A protein surface where one β-strand still has backbone free to pair poses a mixed chemical problem. A binder can lay its own strand alongside, but the side chains it brings must then suit a patch that changes character over short distances: greasy isoleucines and leucines in the middle, acidic residues on either side, and a polar, partly basic loop at one end. The target here is a HutD-family protein from Bacteroidia, and the binder is a small designed protein of 93 residues. Every structure described below is a model, and every verdict on binding comes from a computed interface score, not from a measurement.

Target sequence: MNFEISKAADFKTINWSGGTSTQLFIYPPTSDYQRRDFDFRLSTATVEVEESDFTSLPEVSRKIMILDGAIEIIHENRYRKKLRKFDTDSFEGGWKTSSVGKCIDFNLMTRGTASGEILALSIEKNKATTISIDGKADYLILYVFSGEISLTTNQEIHQLQQGNLLVITQFDSLNLKLSGSKDSEVILSEIIL

Starting binder sequence: MEEEEELEIELKNGEKVKYELKIREREGPEFPGSVIEVEVKDVENPEEKLKEYFKKRYKELYPDYEVRFIFIADEKDGYVRVIARIKVIPKSE

In silico complex, binder last:
Amino acid sequence: MNFEISKAADFKTINWSGGTSTQLFIYPPTSDYQRRDFDFRLSTATVEVEESDFTSLPEVSRKIMILDGAIEIIHENRYRKKLRKFDTDSFEGGWKTSSVGKCIDFNLMTRGTASGEILALSIEKNKATTISIDGKADYLILYVFSGEISLTTNQEIHQLQQGNLLVITQFDSLNLKLSGSKDSEVILSEIIL
Amino acid sequence: MEEEEELEIELKNGEKVKYELKIREREGPEFPGSVIEVEVKDVENPEEKLKEYFKKRYKELYPDYEVRFIFIADEKDGYVRVIARIKVIPKSE
């Protein structure tokens, strides 16, 4: 079992005409977003304009979650969906997609045989939450969106602050205990290569 | 997007207990009911028993699939709450 922690200062943030985009994780480590040669990629973005068009990403599957604000996502000739905090939408990057509204979002991109799921956890102040994974997964990744958490395994304790990313690999099954000194919100990503 | 159903568990002493089952969220591309929330009170080792119940039920419902679970458990208003996120994957690798 391997644990790797990245802090907010470790991430690369770019500005685009409608806001910001921050890469949290990319795999393989030698891959690149512009080359489109990744198996999966996690990112956050701030959308600071009311209307936004998504970049076309053929052969990339996407799952987004709203972390703050609210939008309507629009997939031309397919469907539209209103998304509030922690609501999700799964779609193909090759679709013609736009949105209305301002938000912070969390984005999982997968290619090829890679797949994944994203899920929000609300952790009440001073109460323990247990996470158990039963089955095969290659990556379990925790992103602290708000608050702070103490993560305990059998032999290790990790402290995670807002904006931290924890990547867990090399496990057959996993049992984690999380707690925080204040109400906390964590985004959990489970990846299968 | 919540549906309610009752879950009946047979305890090791032969007693049967019914729990209210909430299906919180439907995720594409999986299936409806892939997230289940259950609250229980006055049950010995409720988290462990509910995990074993869900594993058995979903393996029986999907015998040609590998079934994977993420379990989240906490305490709410004197109850143990267990949330299960369920994914089924064809066994063909």

In the starting model, binder residues Phe69, Phe71 and Ala73 paired through their backbones with target residues Asp134, Ser132 and Thr130. Between them, Ile70 packed on target Ile133, Leu188 and Glu190, and Ile72 on target Leu121. Binder Lys51 and Lys55, on a helix, reached target Ser132 and Asp134, while Arg85 and Lys87 both formed salt bridges with target Glu117.

The first design combined Lys51 to Ile, Lys55 to Arg, Arg68 to Ile and Ile72 to Val. Lys51 had hydrogen-bonded to target Ser132, Lys55 had paired with Asp134, Arg68 had packed on Ile192 and Ile72 on Leu121. Computed binding went down. Arg55 kept the salt bridge and Val72 still touched Leu121, but Ile51 merely packed against Asp134. Trading a charged side chain for a greasy one beside an acid probably contributed, though the four changes cannot be separated.

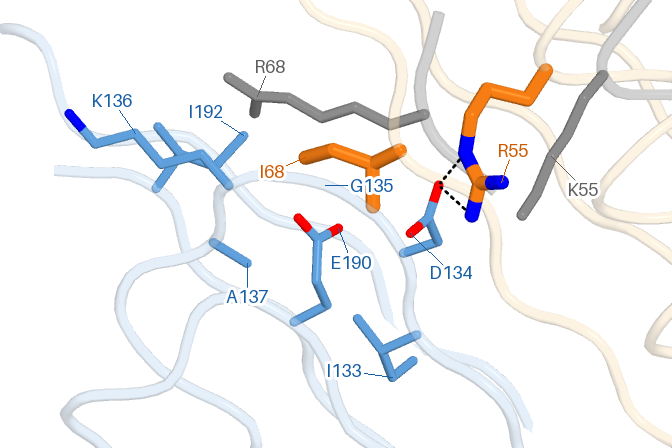
Close-up of Arg68 to Ile and Lys55 to Arg, with the old side chain gray, the new one orange and target residues, including Asp134, Lys136 and Ile192, blue. In every panel, a dashed line is a polar contact in that particular model; a bond that most other predictions lack is treated as absent in the text.

The next design, again built on the starting sequence, carried Lys51 to Val, Glu66 to Gln, Phe71 to Met and Ile72 to Leu. Glu66 had no steady contact with the target, and Phe71 met Ser132 through its backbone. This combination was expected to reduce affinity. The binder shifted in its modelled position, Val51 lost the bond to Ser132, and Arg85 lost its salt bridge with Glu117. Leu72 did gain contact with target Ile131, so the loss more likely lay in the polar contacts than in the greasy center.

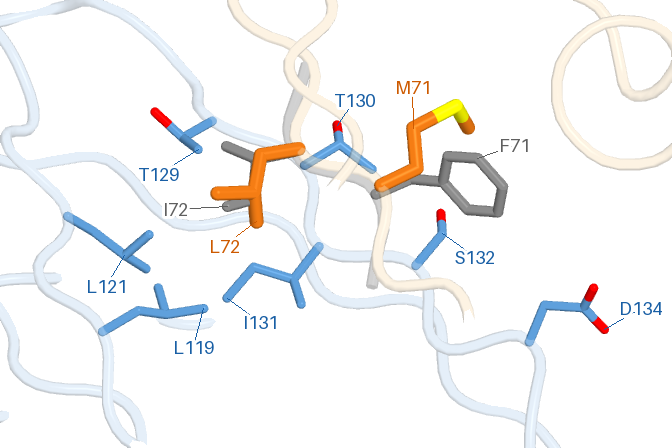
Close-up of Ile72 to Leu and Phe71 to Met, with target residues including Leu121, Ile131 and Ser132.

Then came Glu25 to Ala, Gly28 to Leu, Phe69 to Trp and Arg85 to Ala. Glu25 sat only loosely near target Thr88 and Gly28 touched nothing steadily; Phe69 paired with the backbone of Asp134, and Arg85 bridged to Glu117 and packed on Leu119. Predicted affinity fell steeply, and the modelling no longer placed the binder with confidence, leaving no new contacts to read. Alanine cannot answer the charge of Glu117, which may be part of the reason.

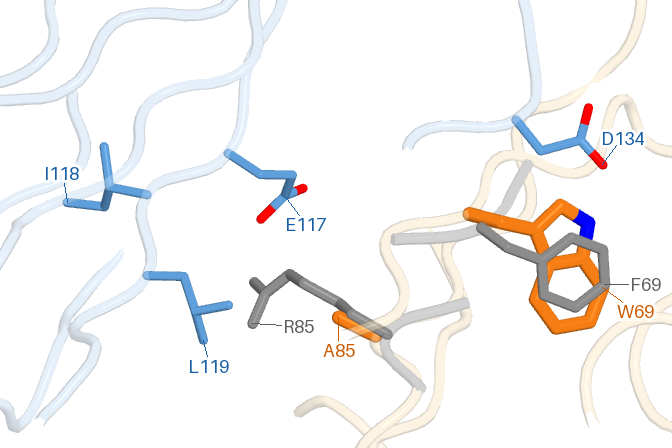
Close-up of Phe69 to Trp and Arg85 to Ala, with target residues Glu117, Ile118, Leu119 and Asp134.

Another design brought together Gly28 to Thr, Lys55 to Pro, Phe69 to Ala and Lys87 to Leu. Lys55 and Lys87 had provided salt bridges to target Asp134 and Glu117. Here too computed binding dropped heavily and the placement became unreliable. Two positive charges facing acids had gone at once, a plausible cause, but the proline set into a helix and the loss of Phe69 remain equally open suspects.

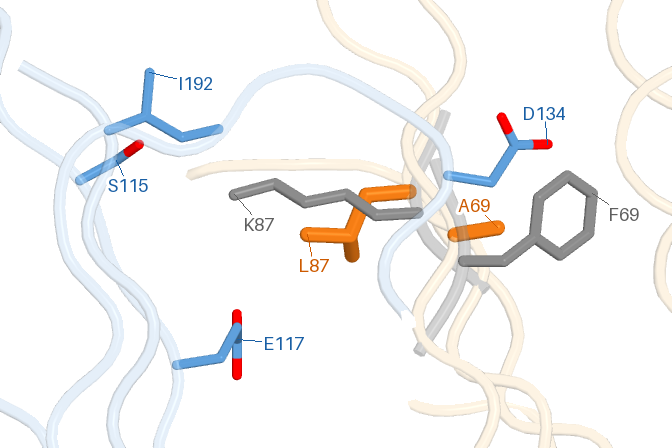
Close-up of Phe69 to Ala and Lys87 to Leu, with target residues Ser115, Glu117, Asp134 and Ile192.

A smaller change paired Glu25 to Asp with Ala73 to Leu; Ala73 met target Thr130 through its backbone. Predicted affinity went down. Leu73 kept that backbone pairing, yet neighboring Ile70 lost its packing on target Leu188. The larger side chain may have disturbed the fit nearby, although the contacts do not prove it.

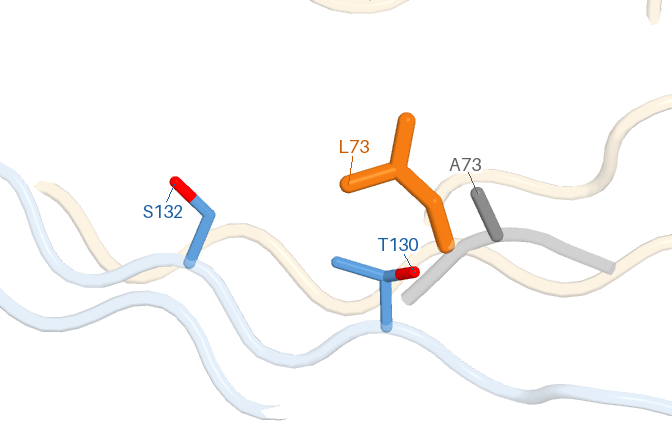
Close-up of Ala73 to Leu, with target residues Thr130 and Ser132.

Asp74 to Gln and Val80 to Ile followed. Asp74 lay near target Ala128 and Thr129 without holding either firmly, and Val80 had no steady contact. Computed binding went up, and both substitutions passed into the new parent sequence. Gln74 now hydrogen-bonded to the backbone of target Ser122 and to Thr129, while Glu75 paired with Ala128 through its backbone and Ile72 reached Ile131. An uncharged, polar side chain probably suits this polar stretch better than an acid, but Ile80 was not tested apart from it.

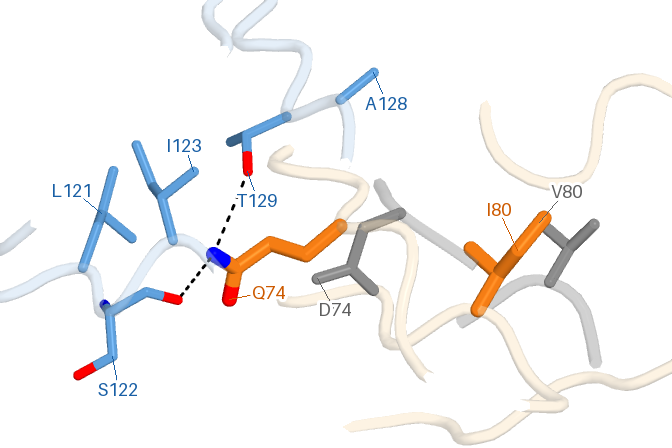
Close-up of Asp74 to Gln and Val80 to Ile, with target residues including Ser122, Ala128 and Thr129.

On that parent, a design changed Ile72 to Ser and Gln74 to His. Ile72 packed on target Leu121 and Ile131, and Gln74 held the hydrogen bonds just described. Binding was predicted to be far weaker, with no dependable placement. Serine is small and polar, a poor replacement for isoleucine against two greasy residues, though the histidine may share the blame.

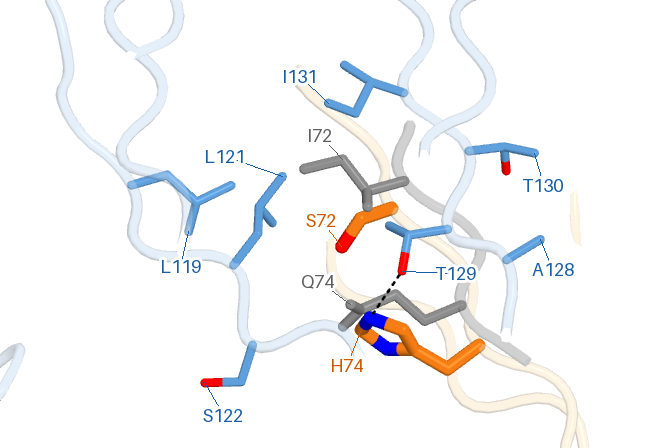
Close-up of Ile72 to Ser and Gln74 to His, with target residues including Leu121, Thr129 and Ile131.

The next substitutions were Val17 to Ile, Pro29 to Glu, Phe54 to Tyr and Ser92 to Lys. Only Pro29 came near the target, brushing Glu117. This set was expected to enhance affinity, and all four entered the parent sequence. None of the new side chains made a steady target contact; Lys87 gained a hydrogen bond to target Ser115 while Arg68 lost one to the backbone of Lys136. The contacts do not explain the gain.

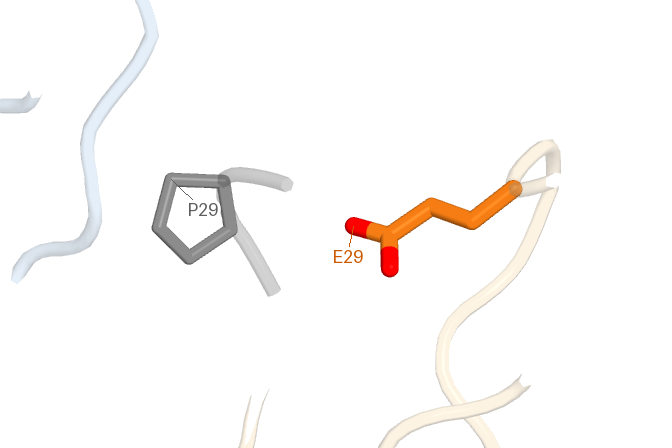
Close-up of Pro29 to Glu, with the old binder laid onto the new pose and no target residue near enough to be drawn.

Val43 to Phe and Ile70 to Leu came next. Val43 was clear of the target, and Ile70 packed on Ile133 and Glu190. Computed binding declined. Leu70 kept Ile133 but not Glu190, and Arg85 exchanged its salt bridge with Glu117 for a hydrogen bond to the backbone of Ile118. Leucine is as greasy as isoleucine, so a difference in shape may matter here.

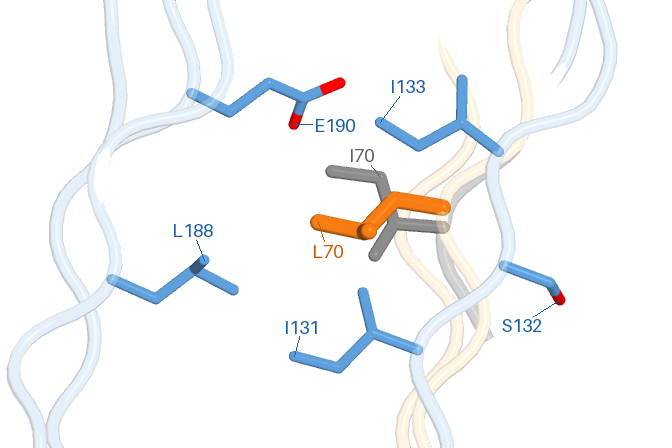
Close-up of Ile70 to Leu, with target residues including Ile133, Leu188 and Glu190.

A design then joined Phe69 to Val, Ile70 to Ala, Ile72 to Asp and Ile89 to Asn. Besides the contacts of the first three, Ile89 had packed on target Lys136 and Ile192. Predicted affinity collapsed and the binder had no trustworthy placement. Putting a charge, a polar group and a much smaller side chain where isoleucines had met the target likely stripped out greasy contact.

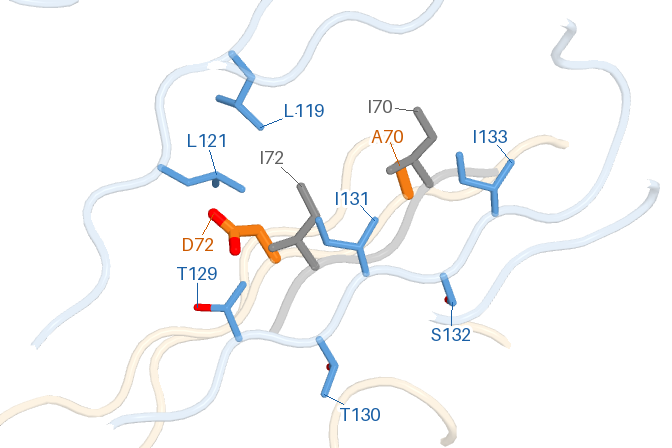
Close-up of Ile72 to Asp and Ile70 to Ala, with the variant laid onto the earlier pose and target residues including Leu121, Ile131 and Ile133.

Ile72 to Val, Lys76 to Glu, Arg85 to Glu and Lys87 to Thr were combined next. Lys76 hydrogen-bonded to the backbone of target Ser122 and packed on Glu124, Arg85 bridged to Glu117, and Lys87 bonded to Ser115. Computed binding fell by a wide margin, this time with the binder still placed. Glu76 now faced Glu124, and Glu85 faced Glu117. Acid against acid is the likeliest reason, though Val72 also lost Ile131.

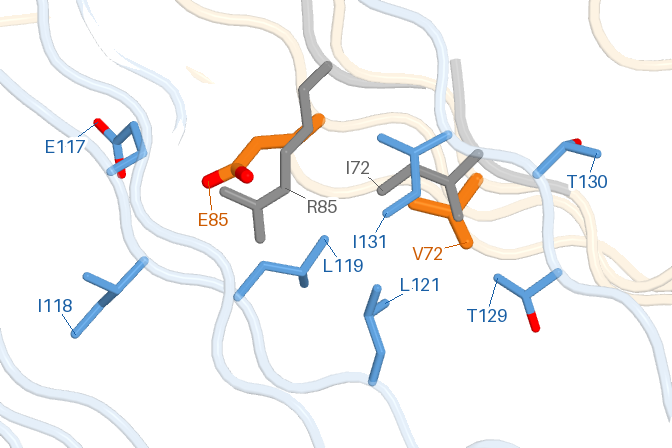
Close-up of Ile72 to Val and Arg85 to Glu, with target residues including Glu117, Leu121 and Ile131.

Another set held Lys55 to Arg, Phe69 to Tyr, Phe71 to Gln and Arg85 to Glu, touching the salt bridges to Asp134 and Glu117 and the paired strand between them. A large drop in affinity was predicted, again without a credible placement. Reversing the charge opposite Glu117 offers a reasonable partial explanation; the set does not reveal what Tyr69 or Gln71 did.

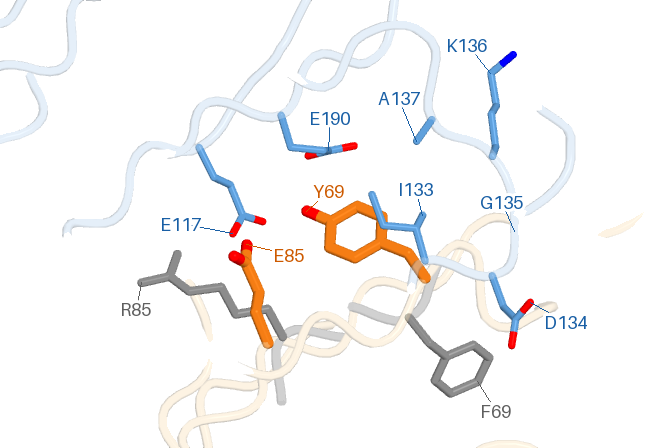
Close-up of Arg85 to Glu and Phe69 to Tyr, with the variant laid onto the earlier pose and target residues including Glu117, Asp134 and Glu190.

Glu27 to Pro and Lys51 to Ile made up the following design. Glu27 had no steady contact, and Lys51 bonded to target Ser132. Predicted affinity slipped below that of the parent sequence. Ile51 only grazed Asp134, and Arg26 lost its salt bridge with Glu117. Isoleucine cannot replace lysine's polar contact, which probably hurt, but Pro27 sits beside Arg26 and may have mattered too.

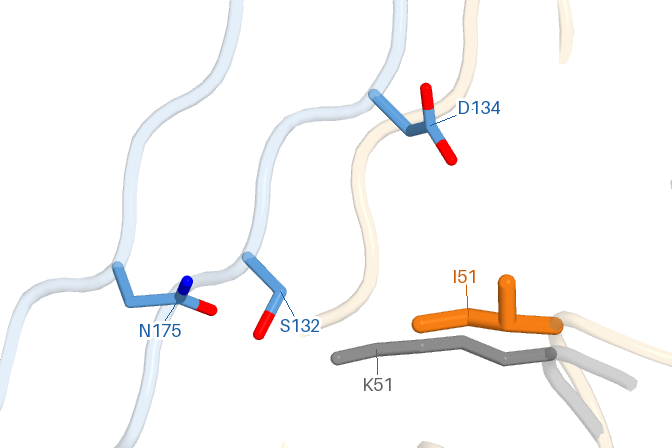
Close-up of Lys51 to Ile, with target residues Ser132, Asp134 and Asn175.

Next were Val67 to Thr, Ile72 to Leu, Gln74 to Arg and Lys87 to Gly. Val67 lay loosely by target Asp134 and Gly135; the other three held the contacts already described. Computed binding dropped far, and no firm placement emerged. Glycine has no side chain with which to reach Ser115, one possible factor among four.

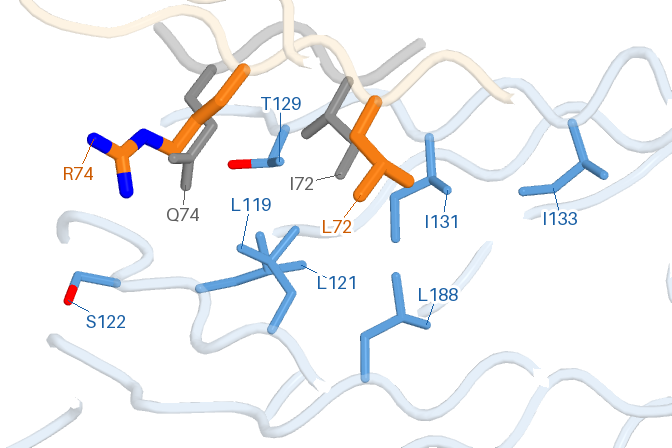
Close-up of Ile72 to Leu and Gln74 to Arg, with target residues including Leu121, Ser122 and Thr129.

Val43 to Phe returned alongside Glu60 to Lys, Tyr65 to His and Arg68 to Val. The first three positions had no steady contact, whereas Arg68 bridged to target Glu117 and Glu190 and packed on Lys136. Predicted affinity rose, and these four substitutions joined the parent sequence. Val68 only skimmed its surroundings, while Glu47 gained a hydrogen bond to Ser132 and Lys51 packed on Asp134. The gain came despite lost salt bridges, and the contacts do not show which change drove it.

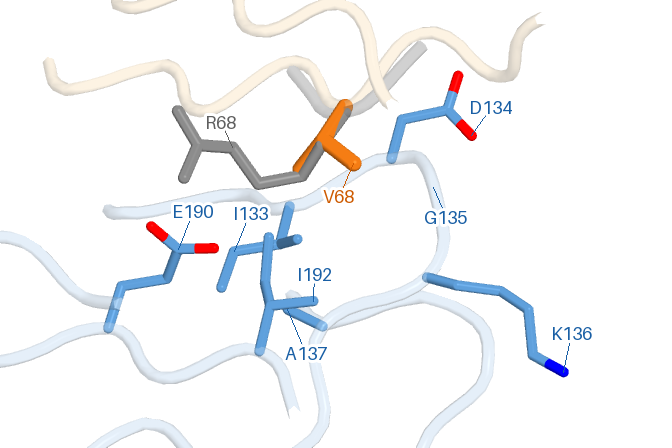
Close-up of Arg68 to Val, with target residues including Asp134, Lys136 and Glu190.

Asn13 to Ser was then joined with Glu47 to Lys. Asn13 was away from the target, and Glu47 held its new bond to Ser132. Binding was computed to be much weaker. Lys47 bonded to target Thr130 instead, but Lys51 lost its packing on Asp134 and Lys92 its salt bridge with Asp138. Crowding another positive charge near Lys51 may have contributed; the size of the loss remains unexplained.

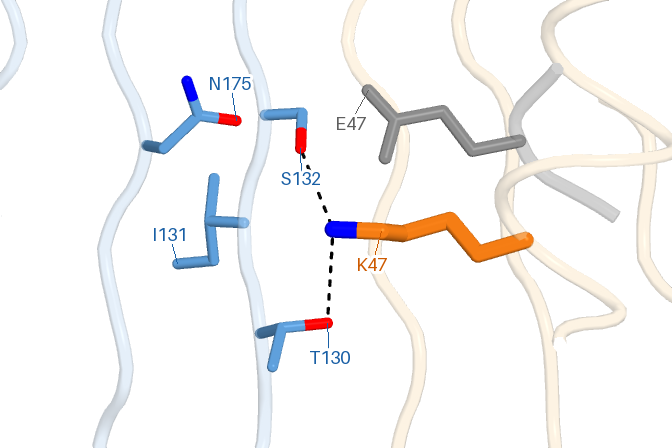
Close-up of Glu47 to Lys, with target residues Thr130, Ile131, Ser132 and Asn175.

Lys76 to Arg and Ile89 to Val were tried together, at positions touching target Glu124 and Ile192. Predicted affinity was essentially unchanged, and the parent sequence stayed in place. Arg76 kept the bond to the backbone of Ser122 and added a salt bridge with Glu124, while Val89 made looser contact with Ile192 and Asp77 lost a backbone hydrogen bond to Glu124. Both changes preserved the character of the side chain, which fits the flat result.

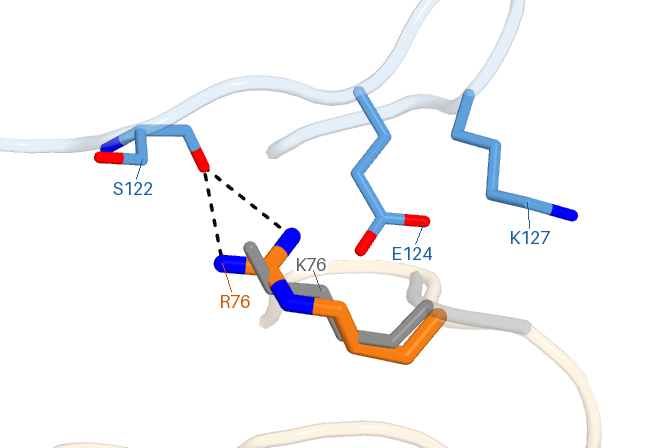
Close-up of Lys76 to Arg and Ile89 to Val, with target residues Ser122, Glu124 and Lys127.

The best design overall was therefore the one carrying Val43 to Phe, Glu60 to Lys, Tyr65 to His and Arg68 to Val on top of the six substitutions kept earlier. Its computed binding was far stronger than that of the starting sequence.

Final binder sequence: MEEEEELEIELKNGEKIKYELKIREREGEEFPGSVIEVEVKDFENPEEKLKEYYKKRYKKLYPDHEVVFIFIAQEKDGYIRVIARIKVIPKKE

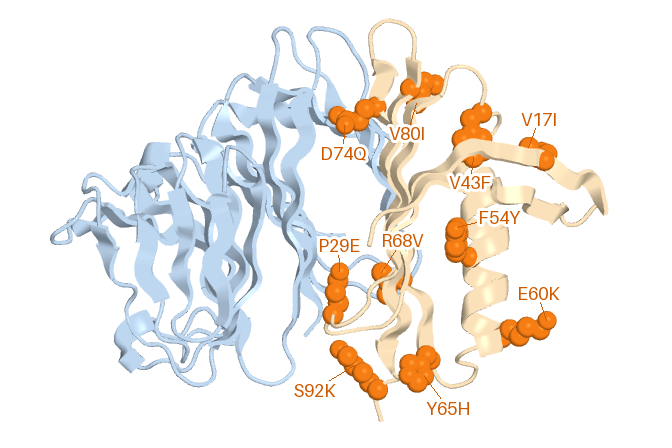
The whole final complex, with the target pale blue, the binder pale orange and the side chains that differ from the start shown as orange spheres.

What this target wants, as far as the predictions go, is a paired strand with the right side chains around it. Binder residues 69 to 75 carry the core. The predictions favor keeping Phe69: Trp, Ala, Val and Tyr all appeared in designs that fell far, though always in company, and its backbone contact does not explain why. They also favor isoleucine at 70 and 72, against target Ile133, Leu121 and Ile131. No design with a replacement at either position improved, and those with polar or charged residues at 72 fared very badly. At 74, glutamine suits Ser122 and Thr129, whereas designs with His or Arg there did poorly.

Around that core, positive charge answers the target's acids. Lys51 and Lys55 serve Asp134, Arg85 serves Glu117, and Lys87 serves Glu117 and Glu190. The predictions favor long, basic side chains at these positions, and warn most clearly against placing an acid opposite Glu117 or Glu124. At 76, lysine and arginine look interchangeable; at 89, a greasy residue against Ile192 seems sufficient. Not every charge is needed, since Arg68 gave way to valine in a design that improved, and Glu47 appears useful beside Ser132. Because most changes were tested in groups, these are preferences to test one at a time, not settled rules.